# Design review: a nanobody against a phage head closure protein

## The starting design and how it sat

The starting design was a 124-residue nanobody (VHH) modelled against a phage head closure protein, whose sequence here may cover only one domain. All structures and binding effects below were predicted by a model, and experiments might show otherwise.

Target sequence: MKAGQLRDRITILKREITQKPHGGEKYSWKDFITVRATVKFASGKYEETNMEYAHNQVNKVTIYYRSAIKREMRVRYNNEVYQINSINPDQANNMMTLTIELVNE

Starting nanobody: EVQLVESGGGVVQPGGSLRLSCAASGFTIDDYSGYWYRQAAGIERELIASILFNGDTKYVDSVKGRFTISRDNSENTMYLQMNSLRAEDTGLYYCAASDEDIFDDGLSHYIDYWGQGTLVTVSS

The predicted pose of the binder on its target:
Amino acid sequence: MKAGQLRDRITILKREITQKPHGGEKYSWKDFITVRATVKFASGKYEETNMEYAHNQVNKVTIYYRSAIKREMRVRYNNEVYQINSINPDQANNMMTLTIELVNE
Amino acid sequence: EVQLVESGGGVVQPGGSLRLSCAASGFTIDDYSGYWYRQAAGIERELIASILFNGDTKYVDSVKGRFTISRDNSENTMYLQMNSLRAEDTGLYYCAASDEDIFDDGLSHYIDYWGQGTLVTVSS
Repeated sequence: MKAGQLRDRITILKREITQKPHGGEKYSWKDFITVRATVKFASGKYEETNMEYAHNQVNKVTIYYRSAIKREMRVRYNNEVYQINSINPDQANNMMTLTIELVNE
Repeated sequence: EVQLVESGGGVVQPGGSLRLSCAASGFTIDDYSGYWYRQAAGIERELIASILFNGDTKYVDSVKGRFTISRDNSENTMYLQMNSLRAEDTGLYYCAASDEDIFDDGLSHYIDYWGQGTLVTVSS
């Protein structure tokens, strides 16, 4: 992958668990790493699901291979947060592709 | 040839101030996020200050309010202004740069460039 094709930036979010003052746990999402990326939008196509009509936006994001980025993390791009549906590594080319889907909240 | 070169370390009394400089050559420093790490004797290197790609700064709690990271793109140099120095601030200070924003100590292996370190000694 040529470096000039990674013209976007995405931020990877990691879940952080903190102890509440009165016991129990609080979950929050914290910035983990911001990486250069190529983001490809699913151009105007919607996948209909059993939920009648869902406005799914499934994007593919190509980044340099980073083993520290895990499927349970999330992606922030253009002030929207996405879940990671899959990670497809291509270690021979030092790249990996994330399939991401918009989440609310 | 790509280099980061620290300077400005030395011996200072508690409560004193030092300004560390990190001169970049072979690349343009404002294309990168900048970092200062500190290593005390017998301890792992720790991230203490960051200036992110967008210019935002972050600090660990132990240095907040006392240390300020900055950069001067016209001099291709990053700085760490250290005020109200304490004995526990003694150590080797390393500057670092990455084209990624690093928020976690465990990700230091994604740093693209490291300086050689400059020694700061805070003693009475």

Residues are numbered sequentially along each chain, without an antibody numbering scheme.

The binder met the target mostly through CDR3, which ran alongside a target strand. Binder D101 and F103 made backbone hydrogen bonds with target T34 and F32, respectively, and binder F103, D104 and L107 rested against the same strand. Binder D99 and E100 formed salt bridges with target R36 and R66. Binder Y110 lay between target I33 and the target's R66–A68 loop, while F53 in CDR2 leaned on target R9.

## The acidic stretch of CDR3

After D99→E, the predicted affinity for the target was higher than the starting design's. Both residues made a backbone hydrogen bond to target R9 and a salt bridge with target R36, so the contacts did not explain the gain from the longer side chain. This variant became the running best.

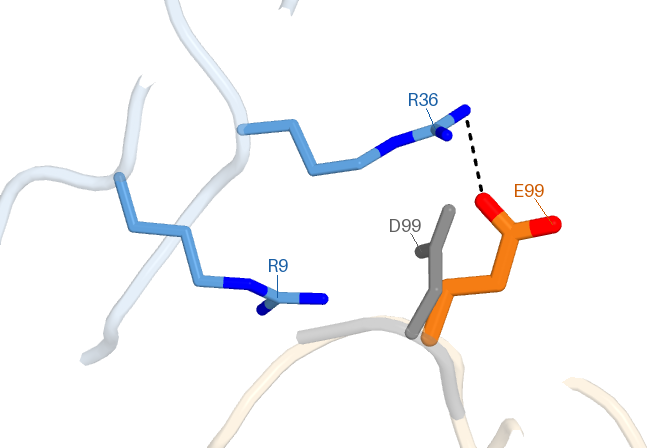
D99→E beside target R9 and R36, with the old side chain in gray, the new one in orange and target residues in blue. Only one of the repeated predictions is pictured each time, with dashes for its possible hydrogen bonds; some don't hold up in repeat predictions, and the text doesn't count them.

For the variant with E100→D and F103→Y, the computed affinity improved. The shorter D100 kept the salt bridge to target R66 and contact with I33, but no longer reached V35. Binder Y103 retained the phenylalanine's contacts and added a hydrogen bond to target T34. Neither mutation could be credited alone, and both were carried forward with E99.

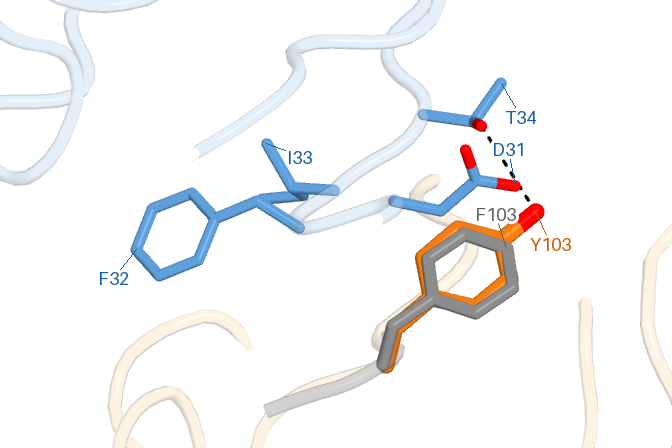
F103→Y with target D31, F32, I33 and T34.

## The target strand and its neighbouring loop

For predicted binding, the combination of Y103→P, L107→G and Y110→G was very harmful. The pose shifted: binder P103 lay against target A68, G107 only grazed target Y65 and R66, and G110 had no stable contact. Proline lacks the amide hydrogen used in strand pairing, and glycine has no side chain to bury, which together probably loosened the hold on the strand.

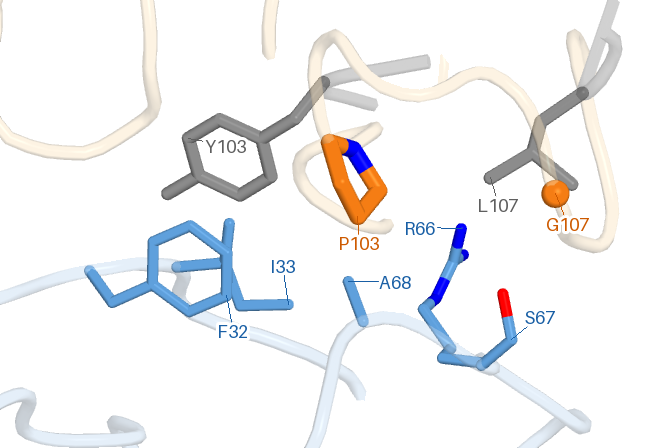
Y103→P and L107→G, with the old binder laid onto the new pose, near target F32, I33, R66, S67 and A68.

Introduced alone, Y110→N compromised the modelled affinity. The tyrosine had covered target I33, R66 and A68 and hydrogen-bonded to the backbone of S67 and A68, whereas asparagine merely brushed I33 and R66. Binder E99 also lost its bond to target R9, although Y103 gained packing against target T34. Asparagine was probably too short to fill the space and reach the loop backbone.

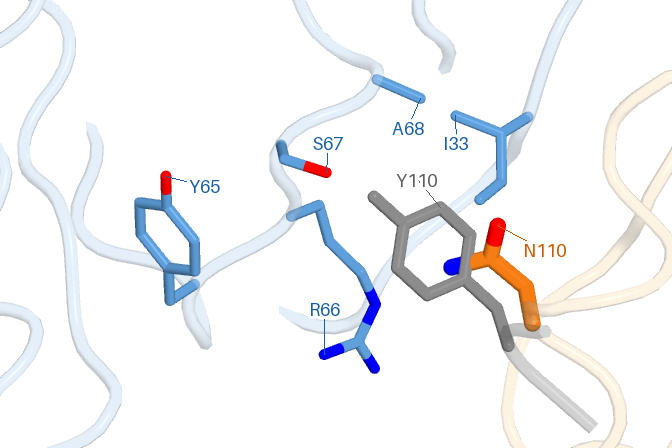
Y110→N with target I33, Y65, R66, S67 and A68.

The binder with D100→K, D101→E and L107→V was expected to bind far less avidly than the running best. It could not be placed reliably, so its contacts were unknown. The original residues had engaged target R66 and the F32–T34 stretch. Repulsion between the new lysine and target R66 was one plausible contributor.

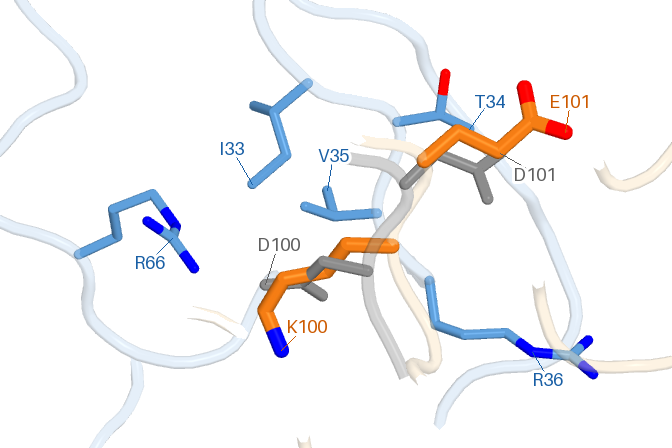
D100→K and D101→E with target I33, T34, V35, R36 and R66.

After F53→P, L107→R and Y110→N, the predicted affinity was much lower, and no dependable pose emerged. The variant gave up the ring against target R9, the leucine against target F32 and I33, and the tyrosine at the loop. The drop exceeded that from Y110→N alone, suggesting a further cost from one or both of the other mutations.

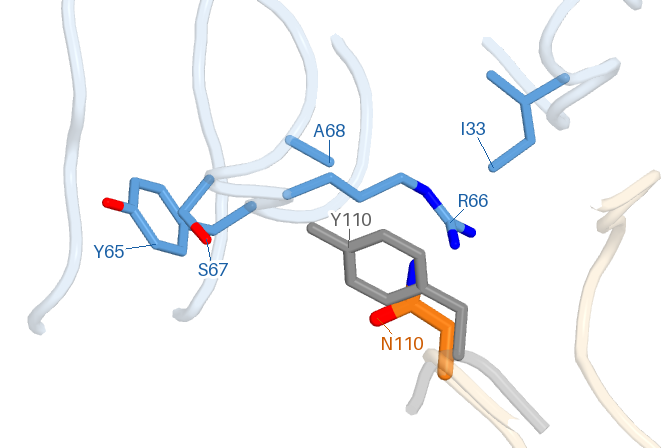
Y110→N, one of this variant's mutations, with target I33 and Y65 through A68.

## The target's arginines and the surface between them

For the variant with F53→W, E99→Q and Y110→D, the computed affinity declined steeply. Binder W53 still lay against target R9. In the running best, E99 held its backbone bond to R9, though no longer its salt bridge to target R36, and Q99 only skimmed these arginines. Binder D110 touched target I33 but lost the loop contacts, suggesting that a small acid could not replace the ring even near target R66.

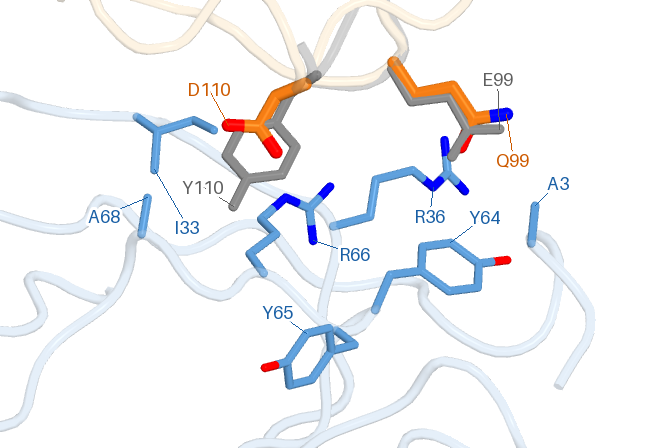
Y110→D and E99→Q with target residues including I33, R36, R66 and A68.

In the predictions, combining E99→Q, Y103→F and Y110→S was very harmful to binding. In a shifted pose, binder Q99 rested on target R36 without the bond to R9, and F103 touched target F32 and I33 without backbone pairing. Binder S110 left the loop and made only glancing contact with target R36.

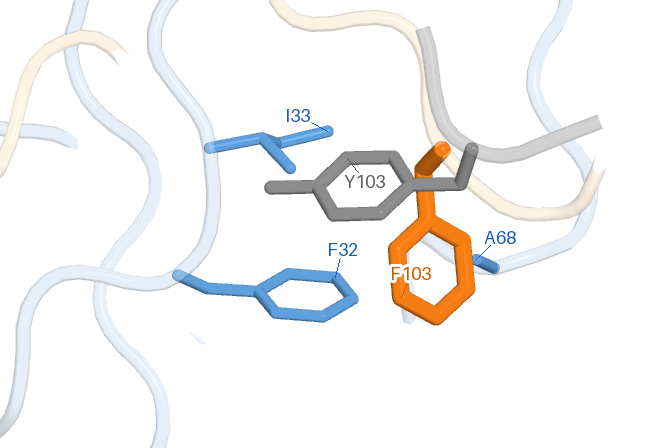
Y103→F, with the old binder laid onto the new pose, near target F32, I33 and A68.

Introduced together, E99→K and D101→R severely compromised the predicted affinity. The original residues had made backbone hydrogen bonds with target R9 and T34, but the variant's placement was too uncertain to assign contacts. Turning both acids into bases near target R9 and R36 probably created repulsion.

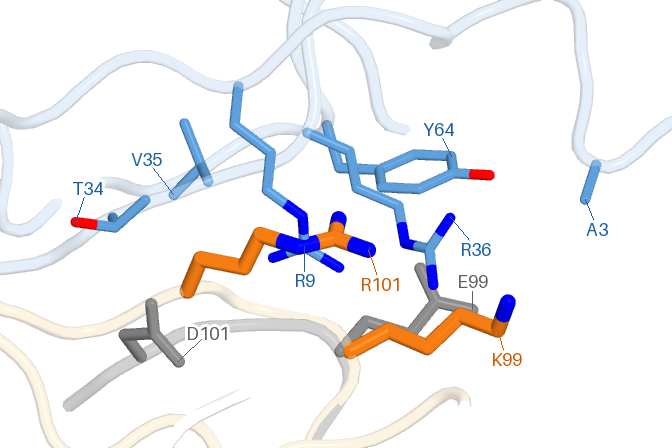
D101→R and E99→K, with the variant laid onto the earlier design's pose, near target residues including R9, T34 and R36.

## The surface around target F32 and I33

The binder with D104→A and L107→T was expected to bind much less avidly than the running best. A104 lost the aspartate's contact with target F32, and T107 traded the leucine's packing against target F32 and I33 for a faint touch on A68. Binder Y103 also lost its backbone bond to F32, so these neighbouring side chains may have helped keep CDR3 aligned with the strand.

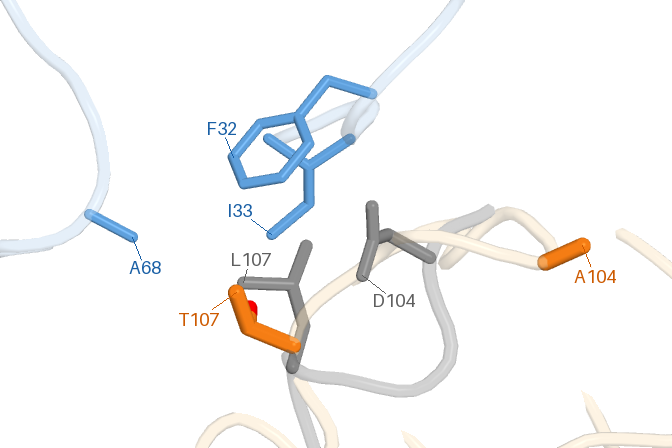
L107→T and D104→A with target F32, I33 and A68.

After F53→W and Y103→F, the modelled affinity was about the same, and the running best was retained. Binder W53 met target R9 as phenylalanine had. Binder F103 lost the hydrogen bond to target T34 but kept the other strand contacts. The hydroxyl therefore seemed dispensable, unless the mutations offset each other.

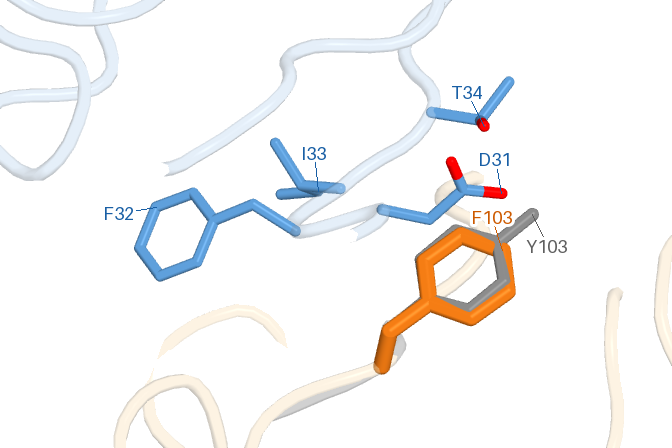
Y103→F with target D31, F32, I33 and T34.

## The two flanks of CDR3

For the variant with E99→W and Y110→L, the predicted affinity fell sharply. Binder W99 lay against target R36 and Y64, with its backbone bond now to R36 instead of R9, and Y103 gained packing against target T34. Binder L110 retained only the contact with target R66. The added contacts apparently did not make up for those lost.

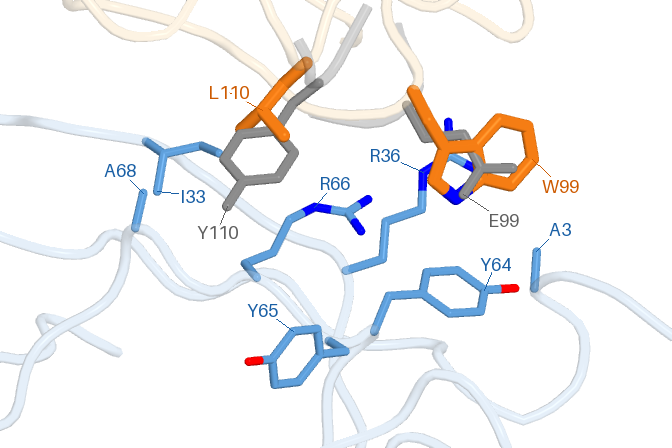
E99→W and Y110→L with target residues including I33, R36, Y64 and R66.

For computed binding, pairing E99→D with Y110→H was very harmful. Binder D99 formed a salt bridge with target R36 but lacked the bond to R9. Binder H110 touched only target R66, while Y103 again gained packing against target T34. Both mutations may have contributed, since aspartate had already trailed glutamate at position 99 and histidine missed the loop backbone.

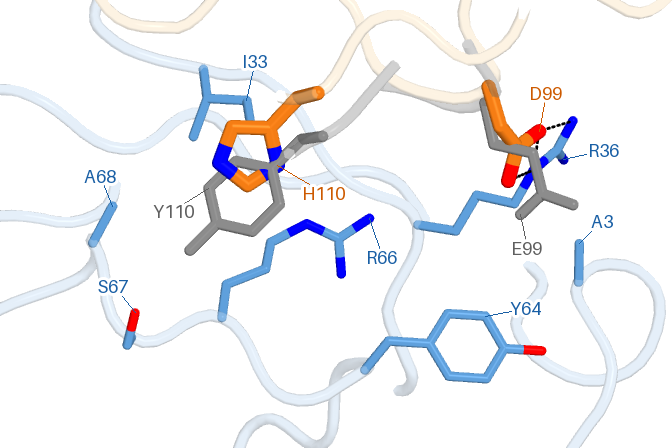
Y110→H and E99→D with target residues including R36, R66, S67 and A68.

## The middle of CDR3, and CDR1

Introduced into the binder, D31→T in CDR1 and Y103→R greatly compromised the predicted affinity. Binder position 31 went from no lasting contact to a light touch on target R9. Binder R103 kept the hydrogen bonds to target F32 and T34 and gained a salt bridge with the target's own D31. However, it lost contact with target I33 and came close to the positive target R76, which may have outweighed that bridge.

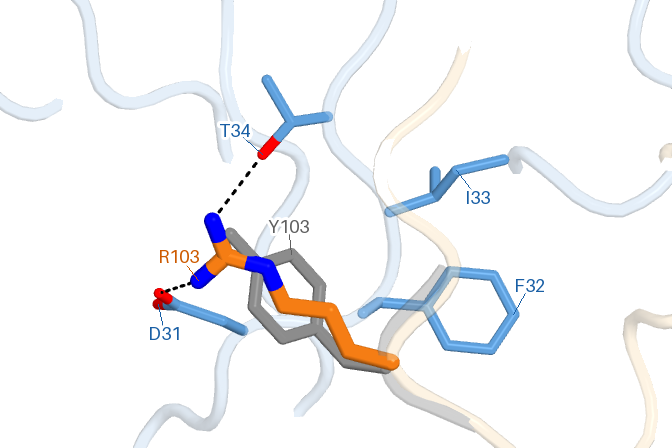
Y103→R with target D31, F32, I33 and T34.

The binder with Y103→R and L107→V was predicted to bind far less avidly than the running best. No trustworthy pose was available to explain this. Both original side chains had covered target F32 and I33, so poorer hydrophobic packing was a possible cause.

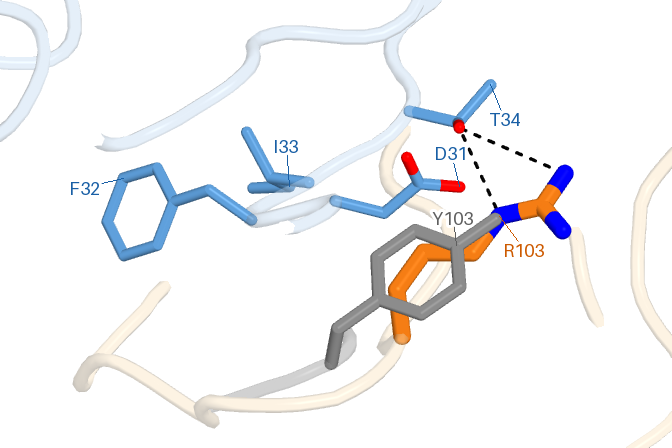
Y103→R beside the target strand from D31 to T34.

After G34→M in the binder's CDR1, with Y103→F and D105→P, the predicted affinity was higher. Binder F103 kept its strand contacts apart from the hydrogen bond to target T34, and D104 gained a backbone bond with target F32. Binder positions 34 and 105 made no persistent target contact before or after. Proline may have stiffened CDR3 in a shape suited to strand pairing, but no mutation was isolated. All three were carried forward.

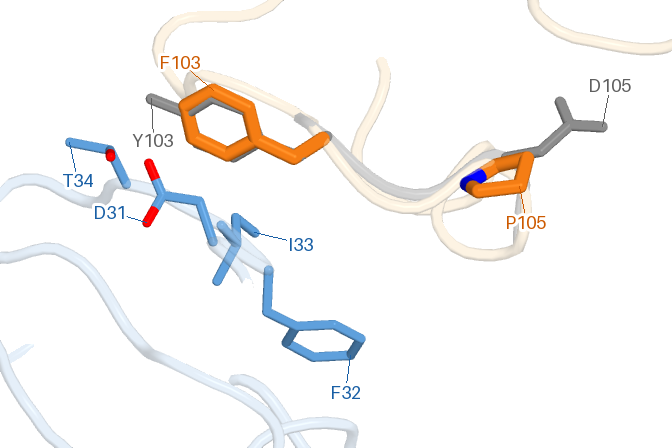
Y103→F and D105→P with target D31, F32, I33 and T34.

## The whole interface

That last variant was the best overall, with a confidently modelled interface and far better predicted binding than the start. It carried G34→M, D99→E, E100→D and D105→P, with position 103 back at phenylalanine.

Final nanobody: EVQLVESGGGVVQPGGSLRLSCAASGFTIDDYSMYWYRQAAGIERELIASILFNGDTKYVDSVKGRFTISRDNSENTMYLQMNSLRAEDTGLYYCAASEDDIFDPGLSHYIDYWGQGTLVTVSS

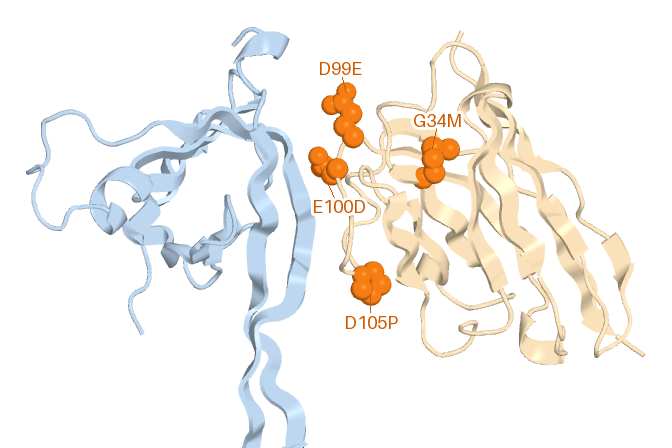
The final complex, with the target in pale blue, the binder in pale orange and side chains that differ from the start as orange spheres.

The predictions favored a CDR3 that paired its backbone with target F32 and T34 through binder positions 101, 103 and 104. They also favored covering target F32 and I33 with phenylalanine or tyrosine at 103 and leucine at 107. Tyrosine at 110 had the clearest support, reaching both target I33 and the S67–A68 backbone, and every variant lacking it fared worse. Near the target's arginines, the preferred binder had glutamate at 99, aspartates at 100 and 101, and an aromatic ring at 53. Binder M34 and P105 belonged to the best combination, though any benefit was probably indirect.

The predictions disfavored positive charges at binder positions 99–101, arginine or proline at 103, and smaller or charged residues at 107. These cautions all came from variants with several mutations, so the cost of each alone remained uncertain.